# A nanobody against a MarR-type protein, side chain by side chain

The starting design was a 119-residue nanobody that sat across two loops and the neighboring helices of its target, an HTH marR-type domain-containing protein. Every structure and binding outcome here came from a computed prediction of the interface, not from measurement.

Target sequence: MSAPDAPATLAVESAPEADSTPDVETAIGDLQTHLNLIFARTRTLWRESAARIAPDLQVGGYKLLTFIERAGTASAHELAERFEMDKSVISRQVRMLEELGLLESRPDERDGRLRVLSATPTAREALSELRRDHSVRLHTVMAELSPEEIRAASKVFRLLSEV

Starting nanobody: EVQLVESGGGVVQPGGSLRLSCAASGSGLSILNMFWYRQAAGIERELIATIYSDGATYYVDSVKGRFTISRDNSENTMYLQMNSLRAEDTGLYYCAAWIRRGSSEGWYWGQGTLVTVSS

Modelled complex:
Amino acid sequence: MSAPDAPATLAVESAPEADSTPDVETAIGDLQTHLNLIFARTRTLWRESAARIAPDLQVGGYKLLTFIERAGTASAHELAERFEMDKSVISRQVRMLEELGLLESRPDERDGRLRVLSATPTAREALSELRRDHSVRLHTVMAELSPEEIRAASKVFRLLSEV
Amino acid sequence: EVQLVESGGGVVQPGGSLRLSCAASGSGLSILNMFWYRQAAGIERELIATIYSDGATYYVDSVKGRFTISRDNSENTMYLQMNSLRAEDTGLYYCAAWIRRGSSEGWYWGQGTLVTVSS
Repeated sequence: MSAPDAPATLAVESAPEADSTPDVETAIGDLQTHLNLIFARTRTLWRESAARIAPDLQVGGYKLLTFIERAGTASAHELAERFEMDKSVISRQVRMLEELGLLESRPDERDGRLRVLSATPTAREALSELRRDHSVRLHTVMAELSPEEIRAASKVFRLLSEV
Repeated sequence: EVQLVESGGGVVQPGGSLRLSCAASGSGLSILNMFWYRQAAGIERELIATIYSDGATYYVDSVKGRFTISRDNSENTMYLQMNSLRAEDTGLYYCAAWIRRGSSEGWYWGQGTLVTVSS
């Protein structure tokens, strides 16, 4: 047992802490704090990702583009329902994405009066590059963690996504 | 420091041609996506042409078939060839590029070059 010398203590050999009773509540509080920071970071990341593609691309257009690319194709009606947005807002974002060469449209095979939207090859490549950059950053951040720690974090995110 | 500088603007008669240049100054640059905008008096700046890092080019309808965007990566320069010019093409032409150097990256804008189409 050693008592640290308060005035001159710069490096103190720690003794095991015996108090573990409130550790879960502290850990949950820390988790909540970091979750809030992640939400703020996600908004910033979306702005940065959109901006990297084109100066006029707003977060709303970036989200539409990403959704269409993952879905393969989409109609304006599906986008309005999915994003709970006014069709006029959707139309403006789609027009801008088409002018940027990130979206293209074609007649629907079932009903030639309807338009089907898809991401262009240029858009797919731009999104793929962003995903690779995000993956590199994620692996860099995770480099100090064990596989068990990463799996535990993944479990936390899965459980939170189910509430 | 990184700067984008436009040149090649001037006065031309309707039906004439101009070639604009946009050069990035600095060493160690990686230039990704590049754009031309124009701004007529009393109007918001509008996108007119885009060239992506994969070489793909896109144009707004008002210039399609008359304007050609291109780039020379060895010179860090983008060009806009403008043919069959019309009075409504009069305006200040700006280039924009996403430029990476070292640990910094972002959008850079030129000062603009004036194009006047008048008889």

Residues are numbered sequentially along each chain, not by an antibody scheme.

The nanobody's F35, Y37, W107 and W109 gathered around P55 in one target loop, and its N33 hydrogen-bonded to the backbone of target I53. Nearby, CDR3's W98 lay against target A51 and R52. At the other loop, the nanobody's L47, Y52 and Y58 met target L100, while CDR2 also reached target T122.

## CDR2 and the target's L100 loop

Trial 1 made the CDR2 mutation Y58->A, and predicted affinity rose sharply. The tyrosine had covered target L100 and G101, with hydrogen bonds to the G101 backbone and to T122. Alanine kept only the L100 contact. Lost contacts cannot explain a gain, though the bulky ring may have hindered the seating of CDR2. This variant became the running best.

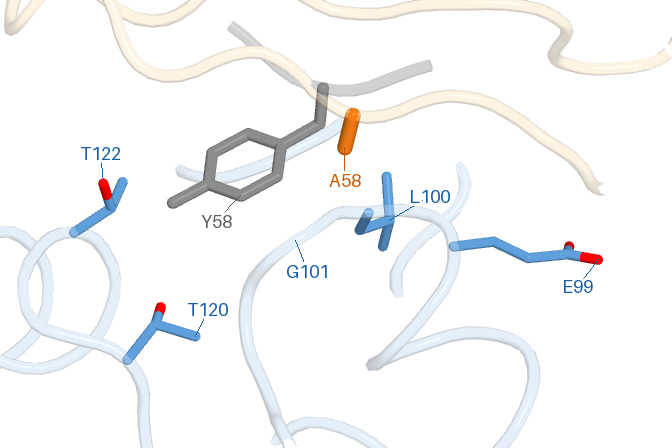
Y58->A is shown with the old side chain in gray, the new one in orange, and target residues including L100, G101 and T122 in blue. Each close-up shows one of several predicted models, with close polar atoms joined by dashes; the discussion ignores those that don't recur across predictions.

## Around the target's P55

In trial 2, W107->T in CDR3 left predicted binding about the same. Tryptophan had rested on target A54 and P55 and hydrogen-bonded to the A51 backbone, whereas threonine touched only P55. The nanobody's N33 switched its backbone bond from target I53 to R52, and its F35 and S53 picked up target I53 and E129, respectively. Its Y52 stopped packing against target L100, and its D54 let go of target T122. These gains and losses may have canceled out, and the mutation was not kept.

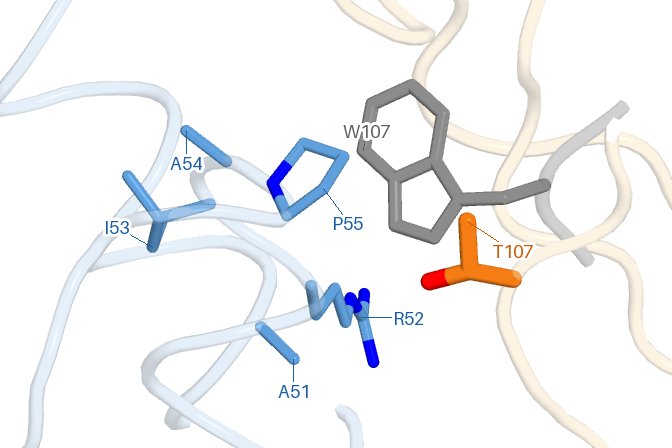
W107->T is shown beside the target stretch from A51 to P55.

With F35->Y in CDR1, trial 3 came out far behind in the prediction. Phenylalanine had lain against target A54 and P55, but the tyrosine variant could not be placed reliably. One possible reason is that the added hydroxyl needed room and a polar partner, which this nonpolar spot did not readily offer.

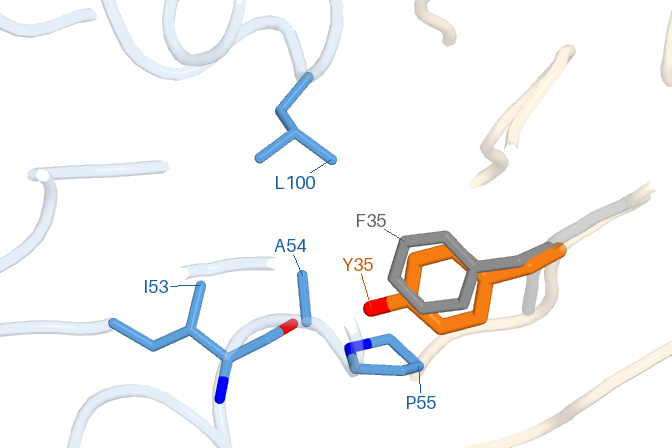
F35->Y is overlaid on the earlier design's pose, near target I53, A54, P55 and L100.

## CDR2 and the helix carrying T122 and E125

Trial 4 combined L32->G in CDR1 with D54->S in CDR2, and predicted binding was stronger. Position 32 had no consistent contact with the target before or after. At 54, aspartate's hydrogen bond to target T122 gave way to a serine that just grazed E125, and the nanobody's A56 settled against T122. Removing a negative charge near a glutamate may have helped, but neither mutation was tested alone. Both joined A58 in the running best.

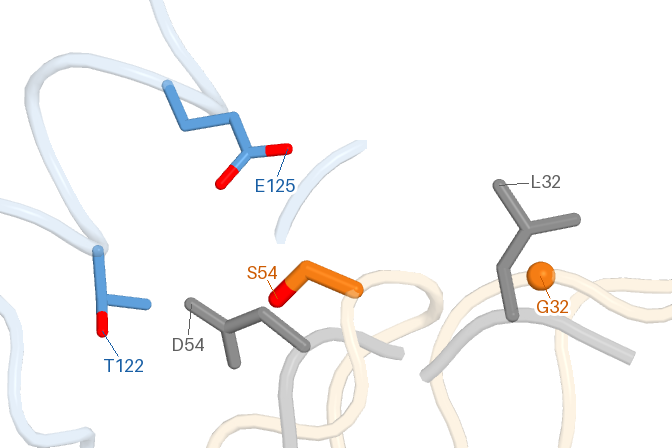
D54->S and L32->G are shown with target T122 and E125.

Trial 5 tried Y52->H, and predicted affinity fell steeply. Histidine preserved the tyrosine's hydrogen bond to the target L100 backbone and its contact with T122, but no longer reached L102. This suggests that the hydrogen bond was not enough, and that the larger ring's nonpolar contact mattered.

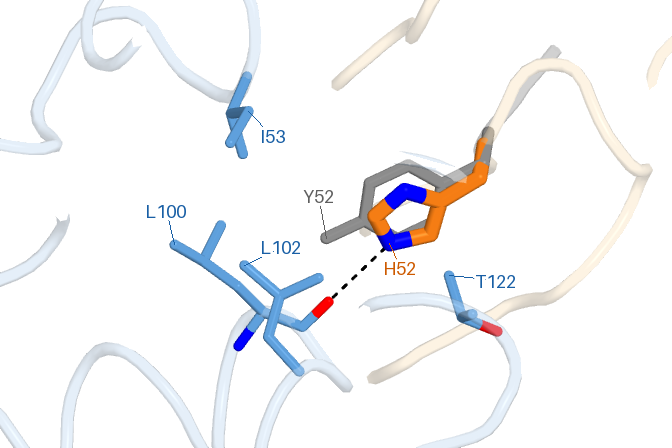
Y52->H appears among target I53, L100, L102 and T122.

S54->E, in trial 6, was predicted to destabilize the complex. Where serine had brushed target E125, glutamate made only glancing contact with T122 and E125. It probably brought back charge repulsion with little to offset it, a reading that agrees with trial 4.

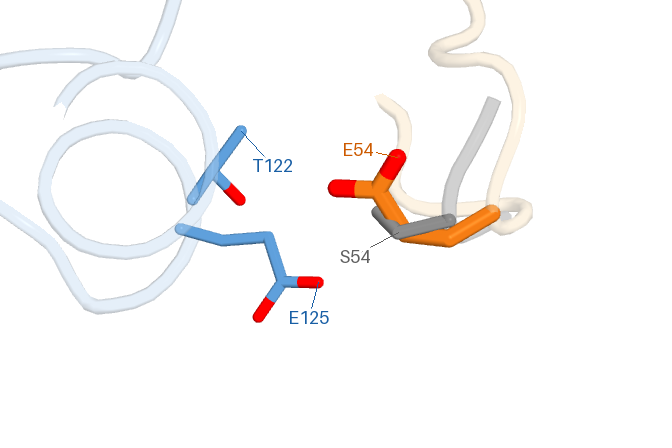
S54->E is drawn next to target T122 and E125.

Trial 7 changed the same position with S54->H, and predicted affinity held roughly level. Histidine lay more fully against target E125 than serine had, and it hydrogen-bonded to E129. The extra contacts brought no clear benefit, perhaps because polar groups must give up water to form them. Serine stayed.

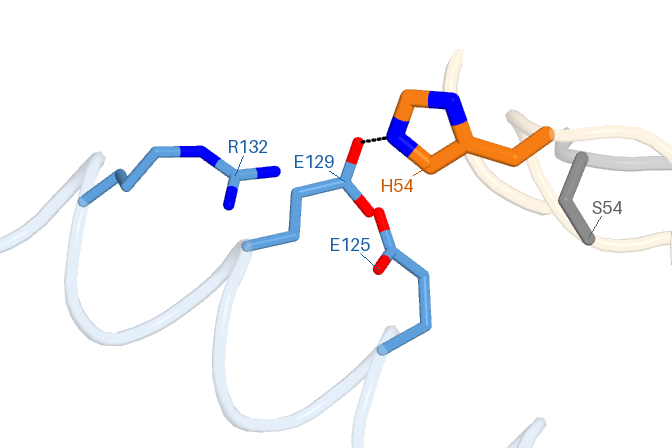
S54->H is shown with target E125, E129 and R132.

## The center of the interface, from I53 to L102

Trial 8 paired F35->Y with Y52->I, and predicted binding was much weaker. In the running best, F35 touched target A54, P55 and L100, while Y52 bonded to the L100 backbone and lay against L102 and T122. The variant had no dependable binding position. The loss cannot be divided between the mutations, although F35->Y had already been costly alone.

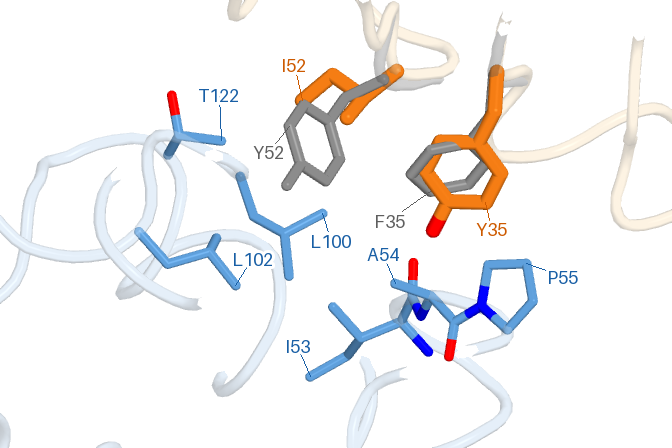
F35->Y and Y52->I are overlaid on the earlier design's pose, with target residues including A54, P55, L100 and L102.

After N33->F in trial 9, predicted affinity was far lower. Asparagine's small amide had hydrogen-bonded to the backbone of target I53, something a phenyl ring cannot do. The complex was too uncertain to read new contacts from, so the missing bond and the added bulk are only likely causes.

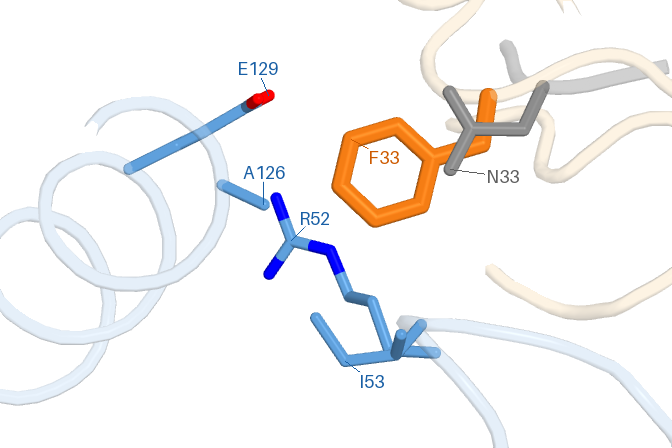
N33->F is shown near target R52, I53, A126 and E129.

Trial 10 made N33->D and W107->Q together and came out well behind in the prediction. The original residues had bonded to the target backbone at I53 and A51, respectively, and the variant found no reliable placement. Aspartate is about the size of asparagine, but it is charged and cannot donate a hydrogen bond to a backbone carbonyl. That could have mattered, though the glutamine may also have contributed.

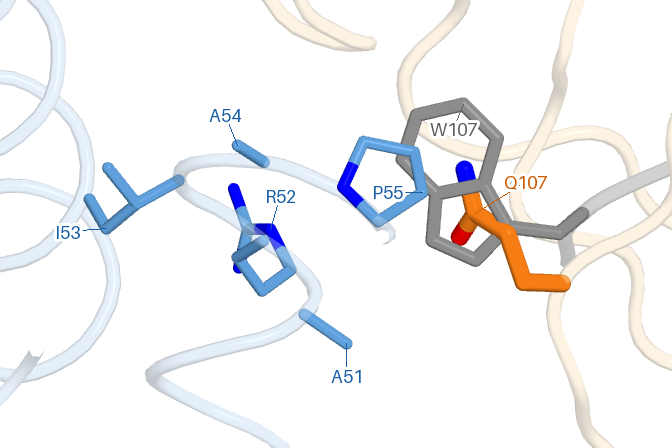
W107->Q is drawn alongside target residues A51 through P55.

In trial 11, F35->Y with W107->L lowered predicted affinity. The nanobody shifted on the target. Its Y35 bonded to the target R52 backbone and kept P55, but lost A54 and L100. Its L107 also kept P55, without tryptophan's hold on target A51 and A54.

In the new position, the nanobody's N33 moved its bond from target I53 to R52, and its Y52 left target L100 and L102 for I53. The new hydroxyl seems to have found a partner at the expense of the surrounding fit. The drop was smaller than in the other F35->Y trials, possibly because leucine left room to move.

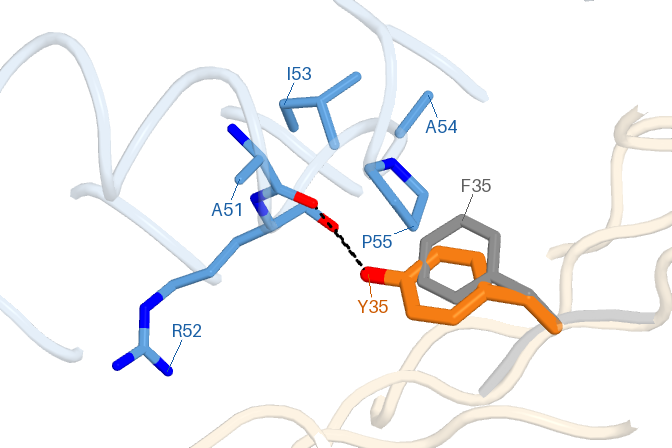
F35->Y is shown beside target A51 through P55, with the old nanobody overlaid on the new pose.

Y52->T, in trial 12, was predicted to destabilize the complex severely. No trustworthy arrangement emerged to compare with tyrosine's contacts at target L100, L102 and T122. Threonine also has a hydroxyl, but is probably too short to span those residues. The running best was still the design from trial 4.

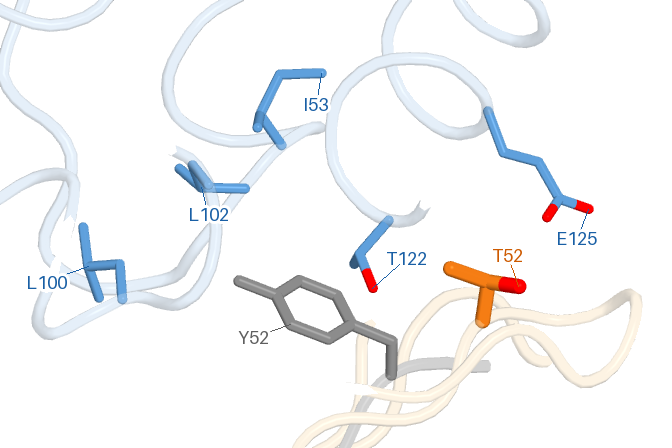
Y52->T appears with nearby target residues, including L100, L102 and T122.

## The CDR2 flank and the region around R52

Trial 13 introduced S54->K, with little change in predicted binding. Lysine rested against target E125, which serine had only skimmed, but the opposite charges gave no clear advantage and serine was retained. Taken together, the variants at 54 suggest that avoiding a negative charge mattered more than supplying a positive one.

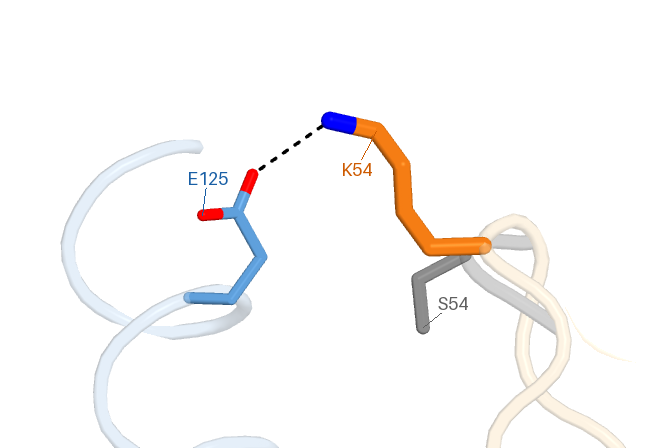
S54->K is drawn beside target E125.

Trial 14 combined A58->N with W98->Q, and predicted binding weakened. Asparagine kept alanine's contact with target L100 and added G101 and a bond to the E99 backbone. Glutamine replaced tryptophan's packing against target R52 with a bond to that residue's backbone. Losing a broad aromatic surface beside arginine could explain the result, as could refilling position 58, and the trial did not separate them. Neither was kept.

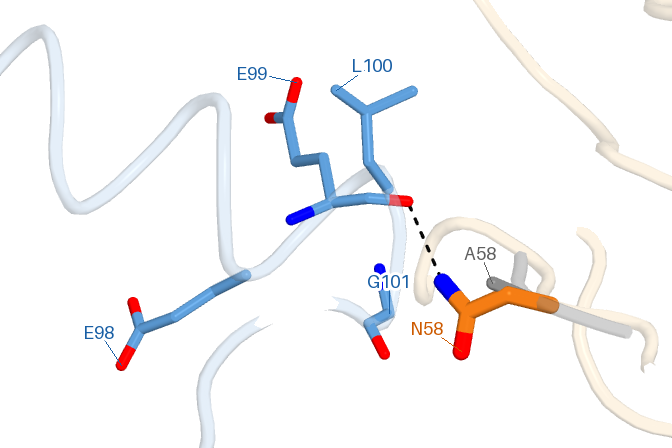
A58->N is shown with target E98, E99, L100 and G101.

Trial 15 applied W107->T to the running best and came out ahead in the prediction. As in trial 2, threonine gave up target A51 and A54 and kept P55. This time, however, the nanobody's N33 gained the target R52 backbone without releasing I53, and its E105 formed a salt bridge with target R137. The smaller residue may have let its neighbors settle more favorably. The backgrounds of the two trials differed only by L32->G and D54->S, so the benefit apparently depended on one or both. T107 was carried forward.

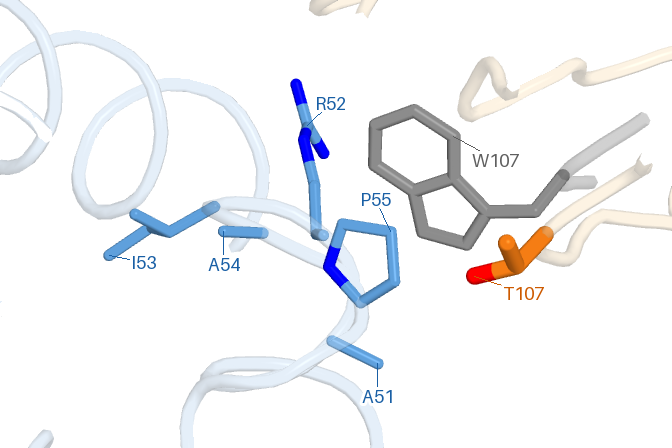
W107->T appears next to target A51, R52, I53, A54 and P55.

With N33->W and R100->Y in trial 16, predicted affinity fell a long way. Tryptophan lay against target I53 and A126 but lacked asparagine's backbone bonds to R52 and I53. The nanobody's R100 had sat near the like charges of target R52 and R137 while forming a salt bridge with D133. Tyrosine exchanged all that for packing and a hydrogen bond with R52. The nanobody's A56 also lost contact with target T122. Trial 9 makes bulk at 33 a plausible cause, but the lost salt bridge may have counted too.

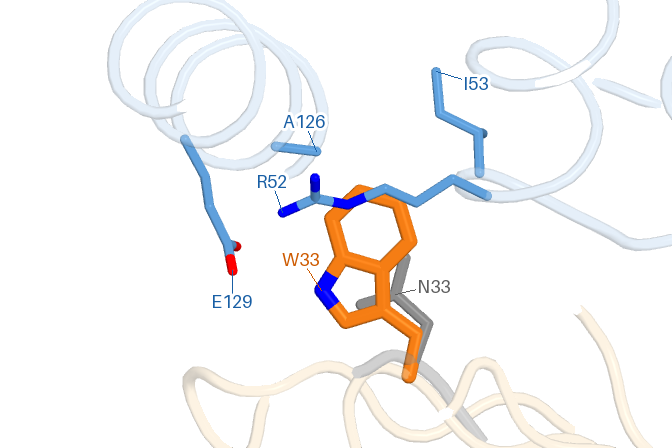
N33->W is shown among target R52, I53, A126 and E129.

## The whole interface

The best design overall came from trial 15. It carried L32->G, D54->S, Y58->A and W107->T, its modelled interface was confident, and its predicted affinity was far higher than that of the starting design.

Final nanobody: EVQLVESGGGVVQPGGSLRLSCAASGSGLSIGNMFWYRQAAGIERELIATIYSSGATAYVDSVKGRFTISRDNSENTMYLQMNSLRAEDTGLYYCAAWIRRGSSEGTYWGQGTLVTVSS

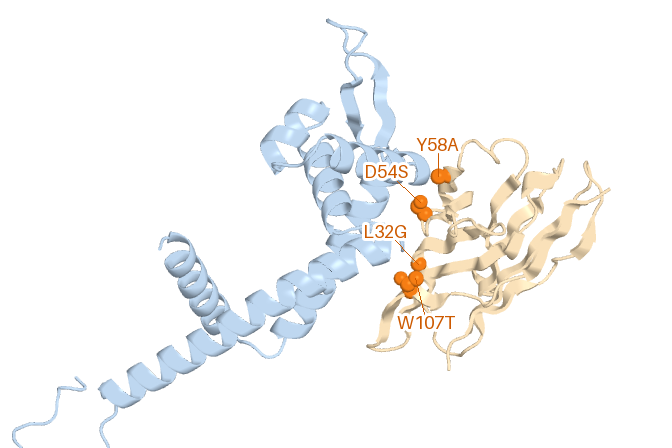
The final complex is shown with the target in pale blue, the nanobody in pale orange, and the side chains that differ from the start as orange spheres.

Against this target, the predictions favored a binder built around N33, F35 and Y52. That meant a small, neutral amide at 33 for the backbone of target R52 and I53, a ring without a hydroxyl at 35 for target A54 and P55, and a tyrosine at 52 to bond to the target L100 backbone while reaching L102 and T122. Every variant that altered one of these fell behind. The binder's Y37, L47 and W109 supported the same target loops but were never varied, and its W98 and R100 were changed only alongside other positions.

Around that center, the predictions favored small side chains: alanine at 58 against target L100, and threonine at 107 against target P55 once G32 and S54 were present. Position 54 accepted serine, histidine or lysine about equally. They disfavored an acidic residue there, near target E125, along with bulky rings at 33, tyrosine at 35 and shorter side chains at 52.